# Designing a nanobody against the flagellar rod protein FlgB

The target is the flagellar basal-body rod protein FlgB from Parvularcula.

Target sequence: MLPNPSLLGLASAMARHAGHVHAVTADNVARADMRGAKAKEAARFGDALRGEPLQAKESRNPISLDSQLVRMAQNAGRHDAAITVWTKTLDLMRLAAGSPR

Starting nanobody, numbered sequentially like the target: QVQLVESGGGLVQAGGSLRLSCAASGSISSFNLLGWYRQAPGKQRELVAVIVRQRIPEYADSVEGRSTISSDNAKNTVYLQLSSLKPEDTAVYYCNAIRISSRSSDSIAIYWGQGTQVTVSS

Structure prediction before any mutation:
Amino acid sequence: MLPNPSLLGLASAMARHAGHVHAVTADNVARADMRGAKAKEAARFGDALRGEPLQAKESRNPISLDSQLVRMAQNAGRHDAAITVWTKTLDLMRLAAGSPR
Amino acid sequence: QVQLVESGGGLVQAGGSLRLSCAASGSISSFNLLGWYRQAPGKQRELVAVIVRQRIPEYADSVEGRSTISSDNAKNTVYLQLSSLKPEDTAVYYCNAIRISSRSSDSIAIYWGQGTQVTVSS
């Protein structure tokens, strides 16, 4: 039985969104000691799922360095999982379709 | 080998709520991704919600704000709470679990349930 193609869609969206979140959190961390800096918010996961452009927007919230660092670490786990699901799902699809030998 | 069994589907009026359950035959604490997908007649299976390492939920836009994915390690069960149900939520809902291992022979394991029907009447 072939792996469900929707897993490829999940993995692609997660990888793209995780890259975006990383960029947003890295920018917030870089600005965290600047007086008056406001945290940027990453685009929603649903935008990535639909293939929409991912754009950060400025929030009203000050930057919490600790919160950004925690988010960055959690996001790295999301990215790693997405890449692994992507590559292994493709491998499983090759096995289900029959390897050339 | 893990078996996933969904329950909690049924017929519900628009605006109503349901909680779907997915009971696993083994520990869910080892799964990197636990999720819910749905497939309406004539459509491709689509993501509804996923939770990463049982900590970080992500939702499709169509259900964001009116759904909650969660898990209970003691019961080895994954839940999807759906509220403000709409006729377009009518579908078969599938539980999915993905375990990623560093061991060479089982580096990724993917499990699917058999599905539970949700029908939302207008």

All structures and effects described here are computational predictions, and no binding has been measured.

## I108T

The nanobody's Ile108, in CDR3, packs against Val85 and Lys88 on a target helix. With threonine in its place, the variant is predicted to bind worse, and the starting design remains the running best. No reliable pose emerges. Threonine is shorter and carries a hydroxyl, so it probably covers valine and the hydrocarbon stem of lysine less well.

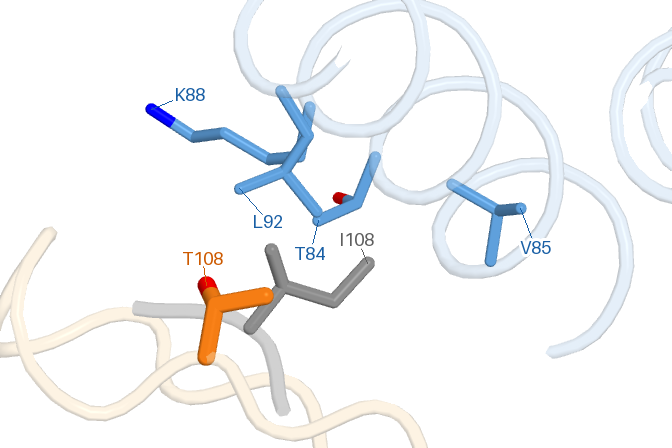
I108T laid onto the earlier pose near Thr84, Val85, Lys88 and Leu92, with the old side chain gray, the new one orange and target residues blue. These views use one predicted model apiece and draw its polar contacts as dashes; only those that persist from model to model count as bonds in the text.

## E58N

Glu58 in CDR2 rests against the target's Phe45 and forms a salt bridge with its Arg78. Substituting asparagine is predicted to weaken binding, so glutamate stays. The variant cannot be placed with confidence, but a shorter, neutral side chain cannot make the salt bridge, which is a plausible cause.

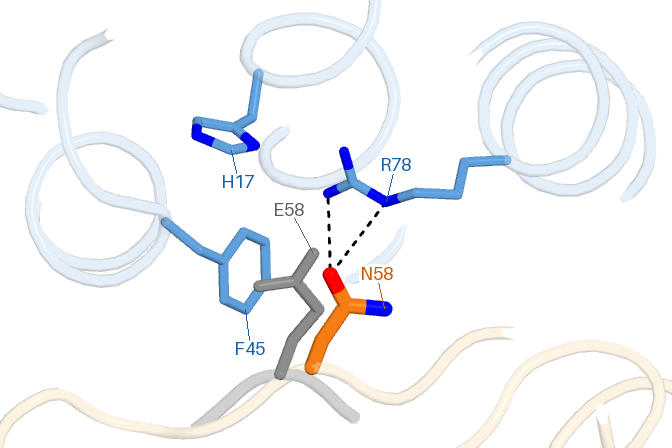
E58N beside the target's His17, Phe45 and Arg78.

## V52W

Val52, also in CDR2, packs on the target's Arg78. The tryptophan variant is predicted to bind far more tightly and becomes the running best. Trp52 lies against Gly77, Arg78 and Ala81 and hydrogen-bonds to the backbone of Gln74. Glycine and alanine leave the target's backbone exposed, which likely suits a broad ring with a hydrogen-bond donor. The gain comes even though the nanobody's Leu47 loses contact with the target's Leu10, and its Ile56 with Arg78.

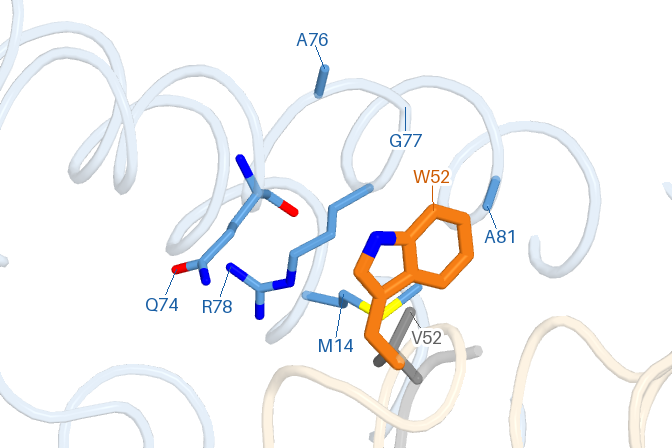
V52W with the target's Met14, Gln74, Ala76, Gly77, Arg78 and Ala81.

## L33F, I100T and I108F

Leu33 in CDR1 touches the target's Met14. In CDR3, Ile100 touches the target's Ala81 and Thr84, while Ile108 touches Val85 and Lys88. Together the substitutions are predicted to improve binding, and all three are carried forward.

Phe33 keeps Met14 and extends to Arg78, Ala81 and Val85. Phe108 adds Thr84 to its partners, and Thr100 preserves the contacts of isoleucine. A salt bridge between the nanobody's Asp61 and the target's Arg44 disappears. Wider coverage by the aromatic rings may explain the gain, although no single substitution can be credited.

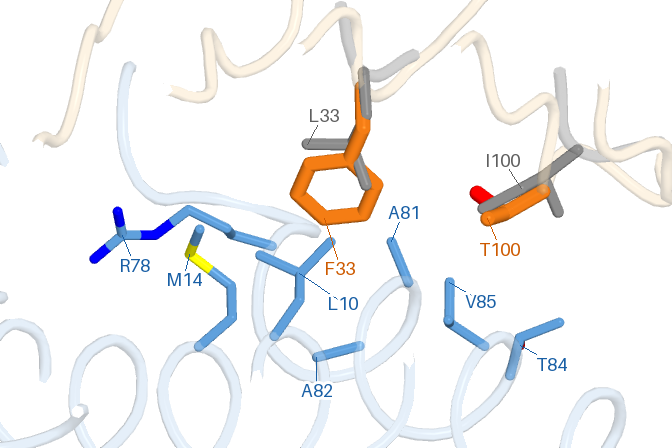
L33F and I100T with the target's Leu10, Met14, Arg78, Ala81, Ala82, Thr84 and Val85.

## I110T

Ile110 in CDR3 packs on Leu7, in a helix near the target's N-terminus. Threonine here is predicted to bind far worse and is not kept. Thr110 still touches Leu7, and the bridge from the nanobody's Asp61 to the target's Arg44 returns, but Phe108 of CDR3 loses the target's Thr84. A smaller, polar side chain probably makes a poorer partner for leucine, even when the two remain in contact.

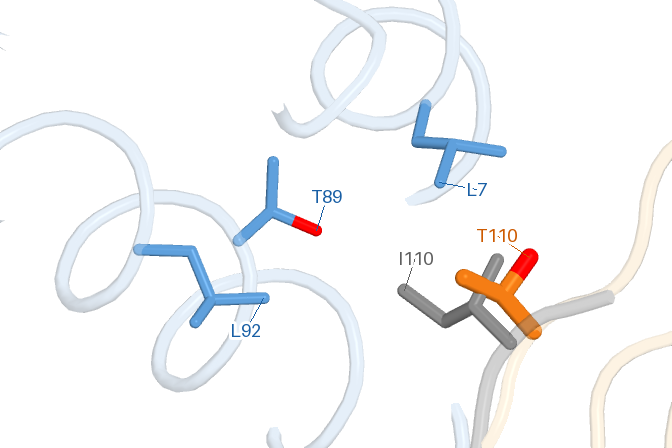
I110T near the target's Leu7, Thr89 and Leu92.

## V50I, E58D and F108I

Val50 in CDR2 packs on the target's Leu10, Glu58 meets its Phe45 and Arg78, and Phe108 covers its Thr84, Val85 and Lys88. This combination is predicted to bind much more weakly, leaving the running best unchanged. There is no dependable pose to examine. Isoleucine may crowd position 50, aspartate may fall short of Arg78, or the ring at 108 may be missed; the variant cannot separate these possibilities.

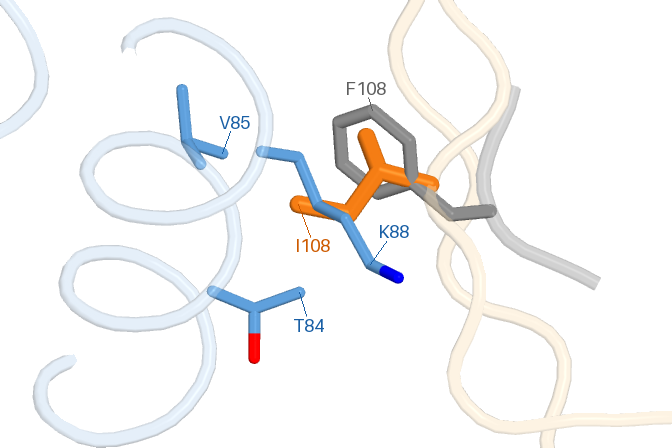
F108I laid onto the earlier pose beside the target's Thr84, Val85 and Lys88.

## R55L

Arg55 in CDR2 only grazes the target's Gln74. With leucine there, the nanobody is predicted to bind better, and this variant becomes the running best. Leu55 packs against Gln74, and the framework's Leu47 regains the target's Leu10. An uncharged side chain may settle more readily against the glutamine than arginine, which has no salt bridge here to offset the cost of burying its charge.

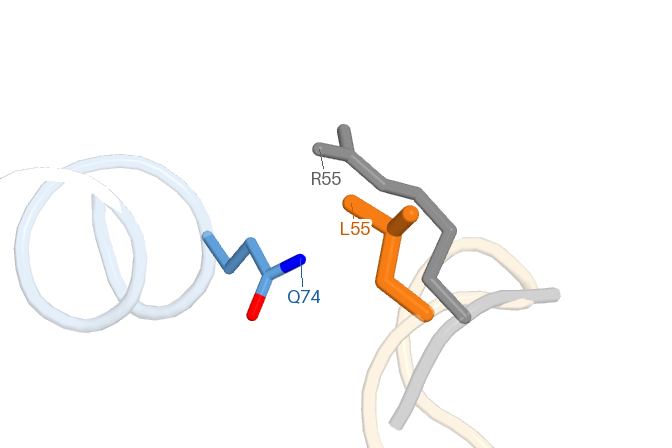
R55L beside the target's Gln74.

## V50A

The nanobody's Val50, which contacts the target's Leu10, is now changed alone. Alanine is predicted to weaken binding greatly, so valine is retained. The complex no longer has a confident arrangement. Removing valine's methyl groups probably leaves a gap against Leu10, suggesting that even this small contact matters.

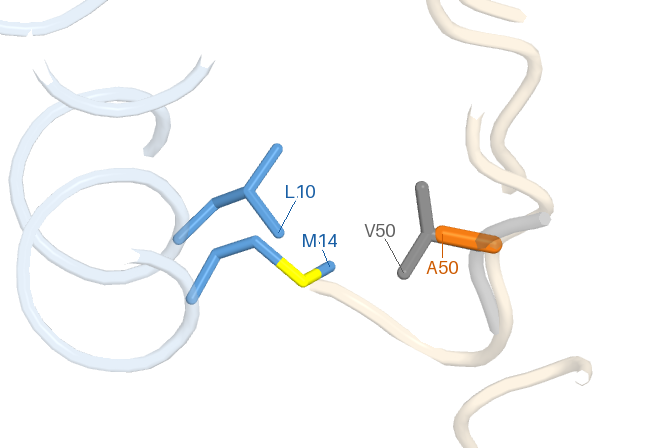
V50A laid onto the earlier pose near the target's Leu10 and Met14.

## V50A, T100N and A109S

Two CDR3 substitutions accompany the change at Val50. Thr100 packs on the target's Ala81 and Thr84, whereas Ala109 has no consistent partner. The variant is predicted to bind far worse than the running best and is set aside. Its pose is uncertain. Because V50A alone is enough to cause a large predicted loss, little can be learned about asparagine at 100 or serine at 109.

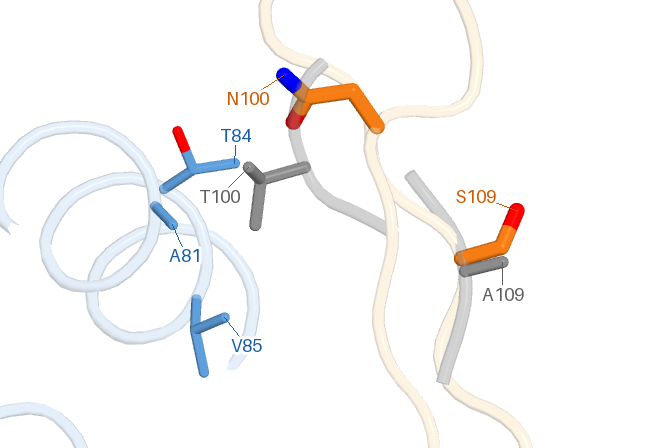
T100N and A109S with the target's Ala81, Thr84 and Val85.

## L55M

Leu55 in CDR2 lies against the target's Gln74. Methionine leaves predicted binding about the same, and the running best keeps leucine. Met55 packs on the same glutamine, so this position appears to accept a nonpolar side chain of similar size, whether branched or not.

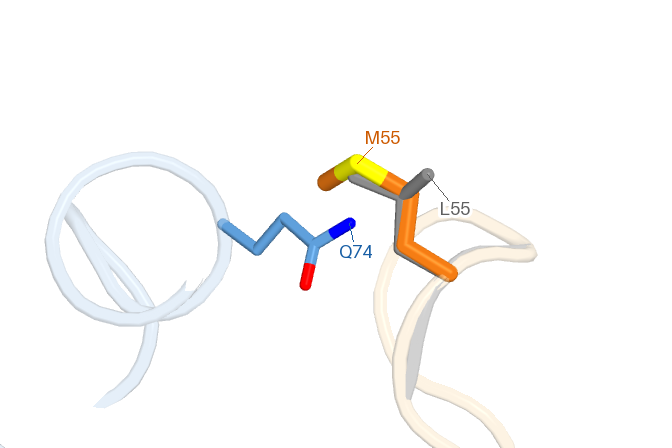
L55M beside the target's Gln74.

## R53Q

Arg53 in CDR2 makes only glancing contact with Ala76, in a target loop. The glutamine variant is predicted to bind much more weakly, and arginine stays. Gln53 has no steady partner, while its CDR2 neighbors Leu55 and Ile56 lose the target's Gln74 and Asn75, respectively. The slight original contact does not explain so large an effect; arginine may help hold CDR2 in position.

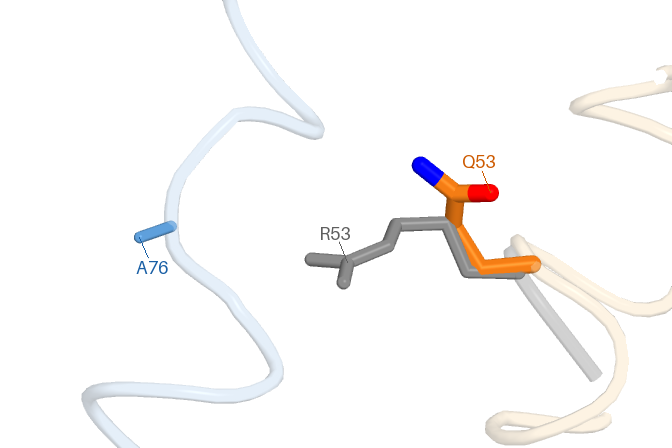
R53Q near the target's Ala76.

## F108D

Phe108 in CDR3 spans the target's Thr84, Val85 and Lys88. Replacing it with aspartate is predicted to make binding far worse, so the ring is kept. No trustworthy pose results. Although aspartate could in principle pair with Lys88, it removes a large nonpolar surface and would put a charge beside Val85. As with I108T, the site seems to favor hydrophobic packing.

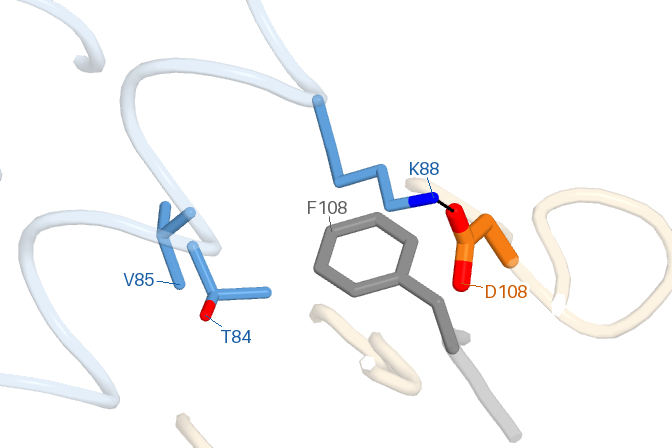
F108D with the target's Thr84, Val85 and Lys88.

## N96V

Asn96, at the base of CDR3, brushes the target's Leu7. Valine makes no appreciable difference to predicted binding and is not adopted. Val96 has no steady target contact. Elsewhere, the framework's Tyr37 gains a hydrogen bond to the backbone of the target's Ser6, while Ile98 in CDR3 loses the target's Val85. These changes may offset one another.

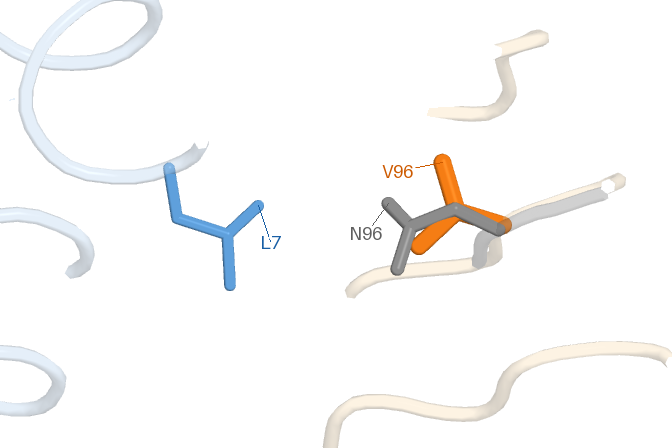
N96V near the target's Leu7.

## W52V, I56R and E58F

All three positions lie in CDR2. Trp52 binds the target's Gln74 backbone and covers Gly77, Arg78 and Ala81; Ile56 touches Gln74 and Asn75; and Glu58 meets Phe45 and Arg78. The variant is predicted to bind far more weakly, and none of its substitutions is kept.

The nanobody shifts on the target. Val52 now meets Met14 and Phe45, Phe58 meets Gly46 and Leu49, and Arg56 sits near the like charge of Arg44. The nanobody's Tyr37 and Leu47 also lose the target's Leu7 and Leu10, respectively. Earlier variants favor tryptophan at 52 and glutamate at 58, so removing both probably contributes, perhaps along with charge repulsion.

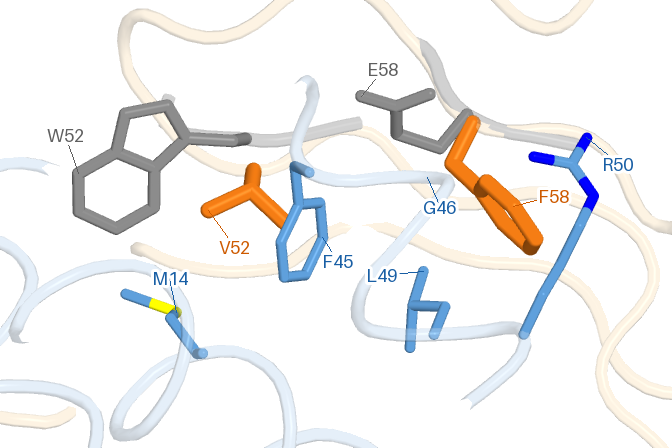
W52V and E58F, with the old binder laid onto the new pose, near the target's Met14, Phe45, Gly46, Leu49 and Arg50.

## L55Y, I56F and Y59L

In CDR2, Leu55 packs on the target's Gln74 and Ile56 on Gln74 and Asn75, while Tyr59 lightly touches Phe45, Gly46 and Leu49. Predicted binding is much worse with these substitutions, and the running best stands.

Tyr55 spreads over Gln74, Gly77 and Arg78, the backbone of Phe56 hydrogen-bonds to Gln74, and Leu59 packs on Phe45 and Arg78. However, the nanobody's Trp52 loses its hydrogen bond to Gln74 and picks up Met14 and Phe45, while its Leu47 loses Leu10 and Phe45. The new rings may compete with Trp52 for the same surface, though the individual effects are unresolved.

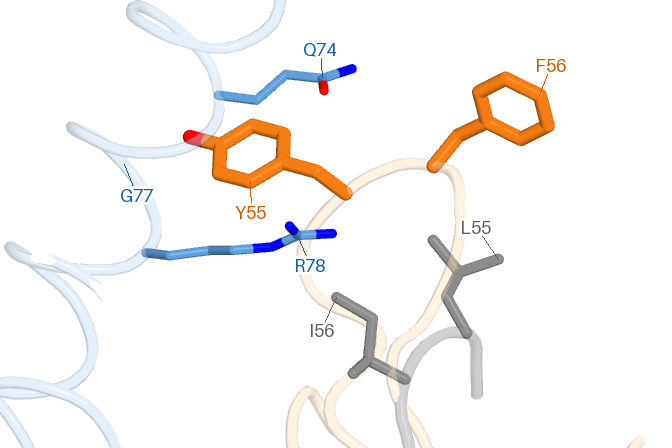
I56F and L55Y, with the old binder laid onto the new pose, near the target's Gln74, Gly77 and Arg78.

## F33V

In the running best, Phe33 of CDR1 joins the target's Met14 to its Ala81 and Val85. Valine is predicted to bind far less tightly and is rejected. Val33 only skims Leu10 and Met14. The nanobody's Tyr37, Leu55 and Ile56 also lose the target's Leu7, Gln74 and Asn75, respectively. Valine is probably too short to bridge the two helical segments, loosening the surrounding interface.

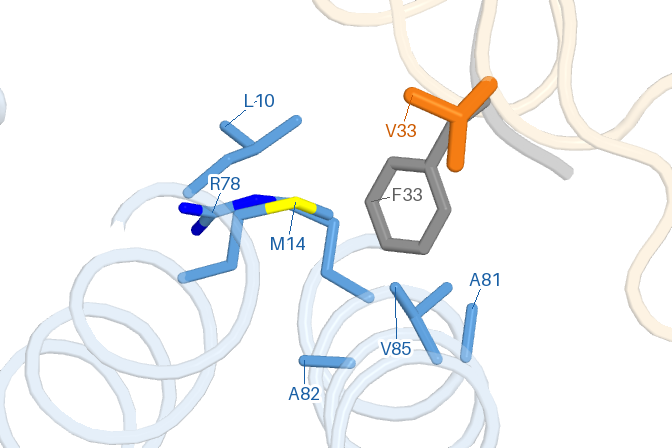
F33V with the target's Leu10, Met14, Arg78, Ala81, Ala82 and Val85.

## F33A, I56T and T100I

This variant replaces the nanobody's Phe33, which contacts Met14, Ala81 and Val85; its Ile56, which contacts Gln74 and Asn75; and its Thr100, which contacts Ala81 and Thr84. A large drop in binding is predicted, so all three residues stay as they are. No confident pose is found. Given the result with F33V, alanine at 33 is a likely contributor, but the other substitutions cannot be judged separately.

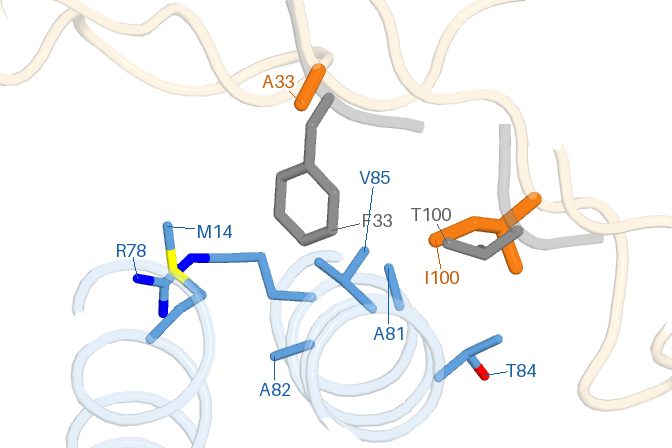
T100I and F33A with the target's Met14, Arg78, Ala81, Ala82, Thr84 and Val85.

## I98G

Ile98 in CDR3 packs against the target's Val85. With glycine there, the nanobody is predicted to bind far worse, and isoleucine is retained. The variant has no well-defined pose. Glycine removes the side chain and frees the backbone, so the loss may reflect both missing packing and a less ordered CDR3.

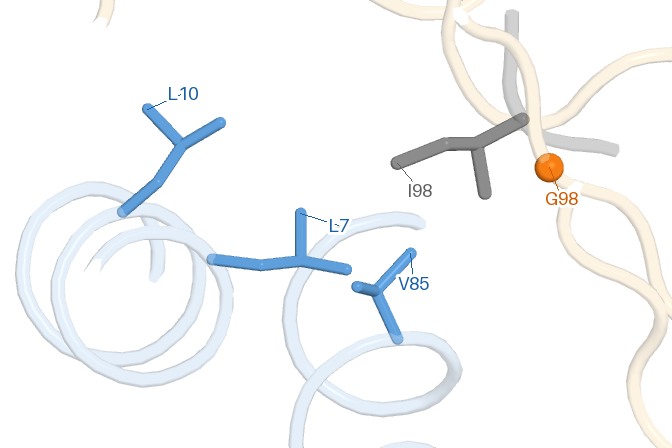
I98G near the target's Leu7, Leu10 and Val85.

## F108S

The nanobody's Phe108, lying over the target's Thr84, Val85 and Lys88, is changed to serine. Much weaker binding is predicted, and phenylalanine remains. The variant cannot be positioned reliably. Since serine is neutral, an unfavorable charge is not needed to spoil this site; the loss of nonpolar bulk is the likely thread linking serine, aspartate and threonine.

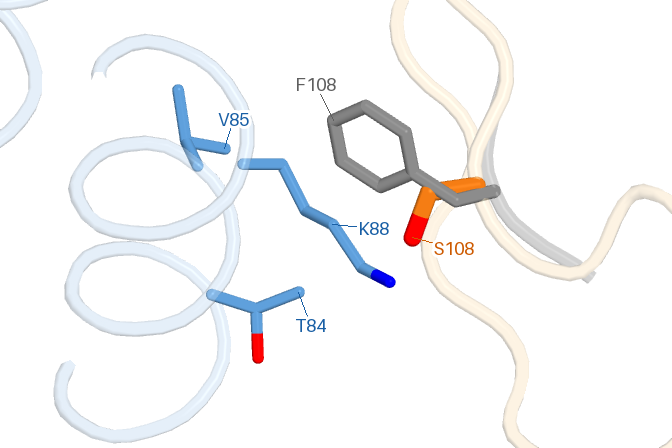
F108S laid onto the earlier pose beside the target's Thr84, Val85 and Lys88.

## The final design

The best design overall carries L33F, V52W, R55L, I100T and I108F. It is predicted to bind far better than the starting nanobody, with a confidently modelled interface.

Final sequence: QVQLVESGGGLVQAGGSLRLSCAASGSISSFNFLGWYRQAPGKQRELVAVIWRQLIPEYADSVEGRSTISSDNAKNTVYLQLSSLKPEDTAVYYCNAIRTSSRSSDSFAIYWGQGTQVTVSS

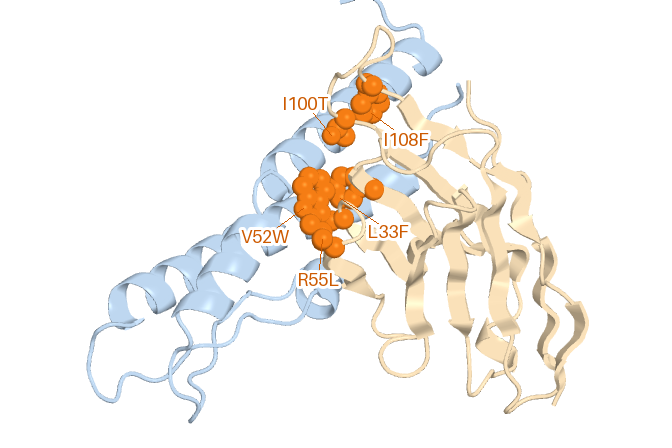
The final complex, with the target pale blue, the nanobody pale orange and side chains that differ from the start shown as orange spheres.

## What this target wants from a binder

The predictions favor broad nonpolar coverage of two target regions, Leu7 to Met14 and Gln74 to Lys88. Aromatic side chains suit three nanobody positions: Trp52 over Gly77, Arg78 and Ala81, with a hydrogen bond to the Gln74 backbone; Phe33 between Met14 and Val85; and Phe108 over Thr84, Val85 and Lys88. Aliphatic side chains complete the surface, with Val50 against the target's Leu10, Ile98 against Val85, Ile110 against Leu7, and leucine or methionine at 55 against Gln74.

The predictions also favor keeping the nanobody's Glu58, paired with the target's Arg78, and its Arg53, whose role is less clear. In the framework, Tyr37, Leu47 and Trp112 add packing, and Asp61 and Glu64 form salt bridges with the target's Arg50 and Arg44, although none of these is varied.

The substitutions to avoid, by these predictions, are those that shrink the side chains at 33, 50 or 98, or put small polar residues at 108 or 110. Extensive changes to CDR2 also fare poorly, even when they create contacts, probably because they disturb the packing already in place.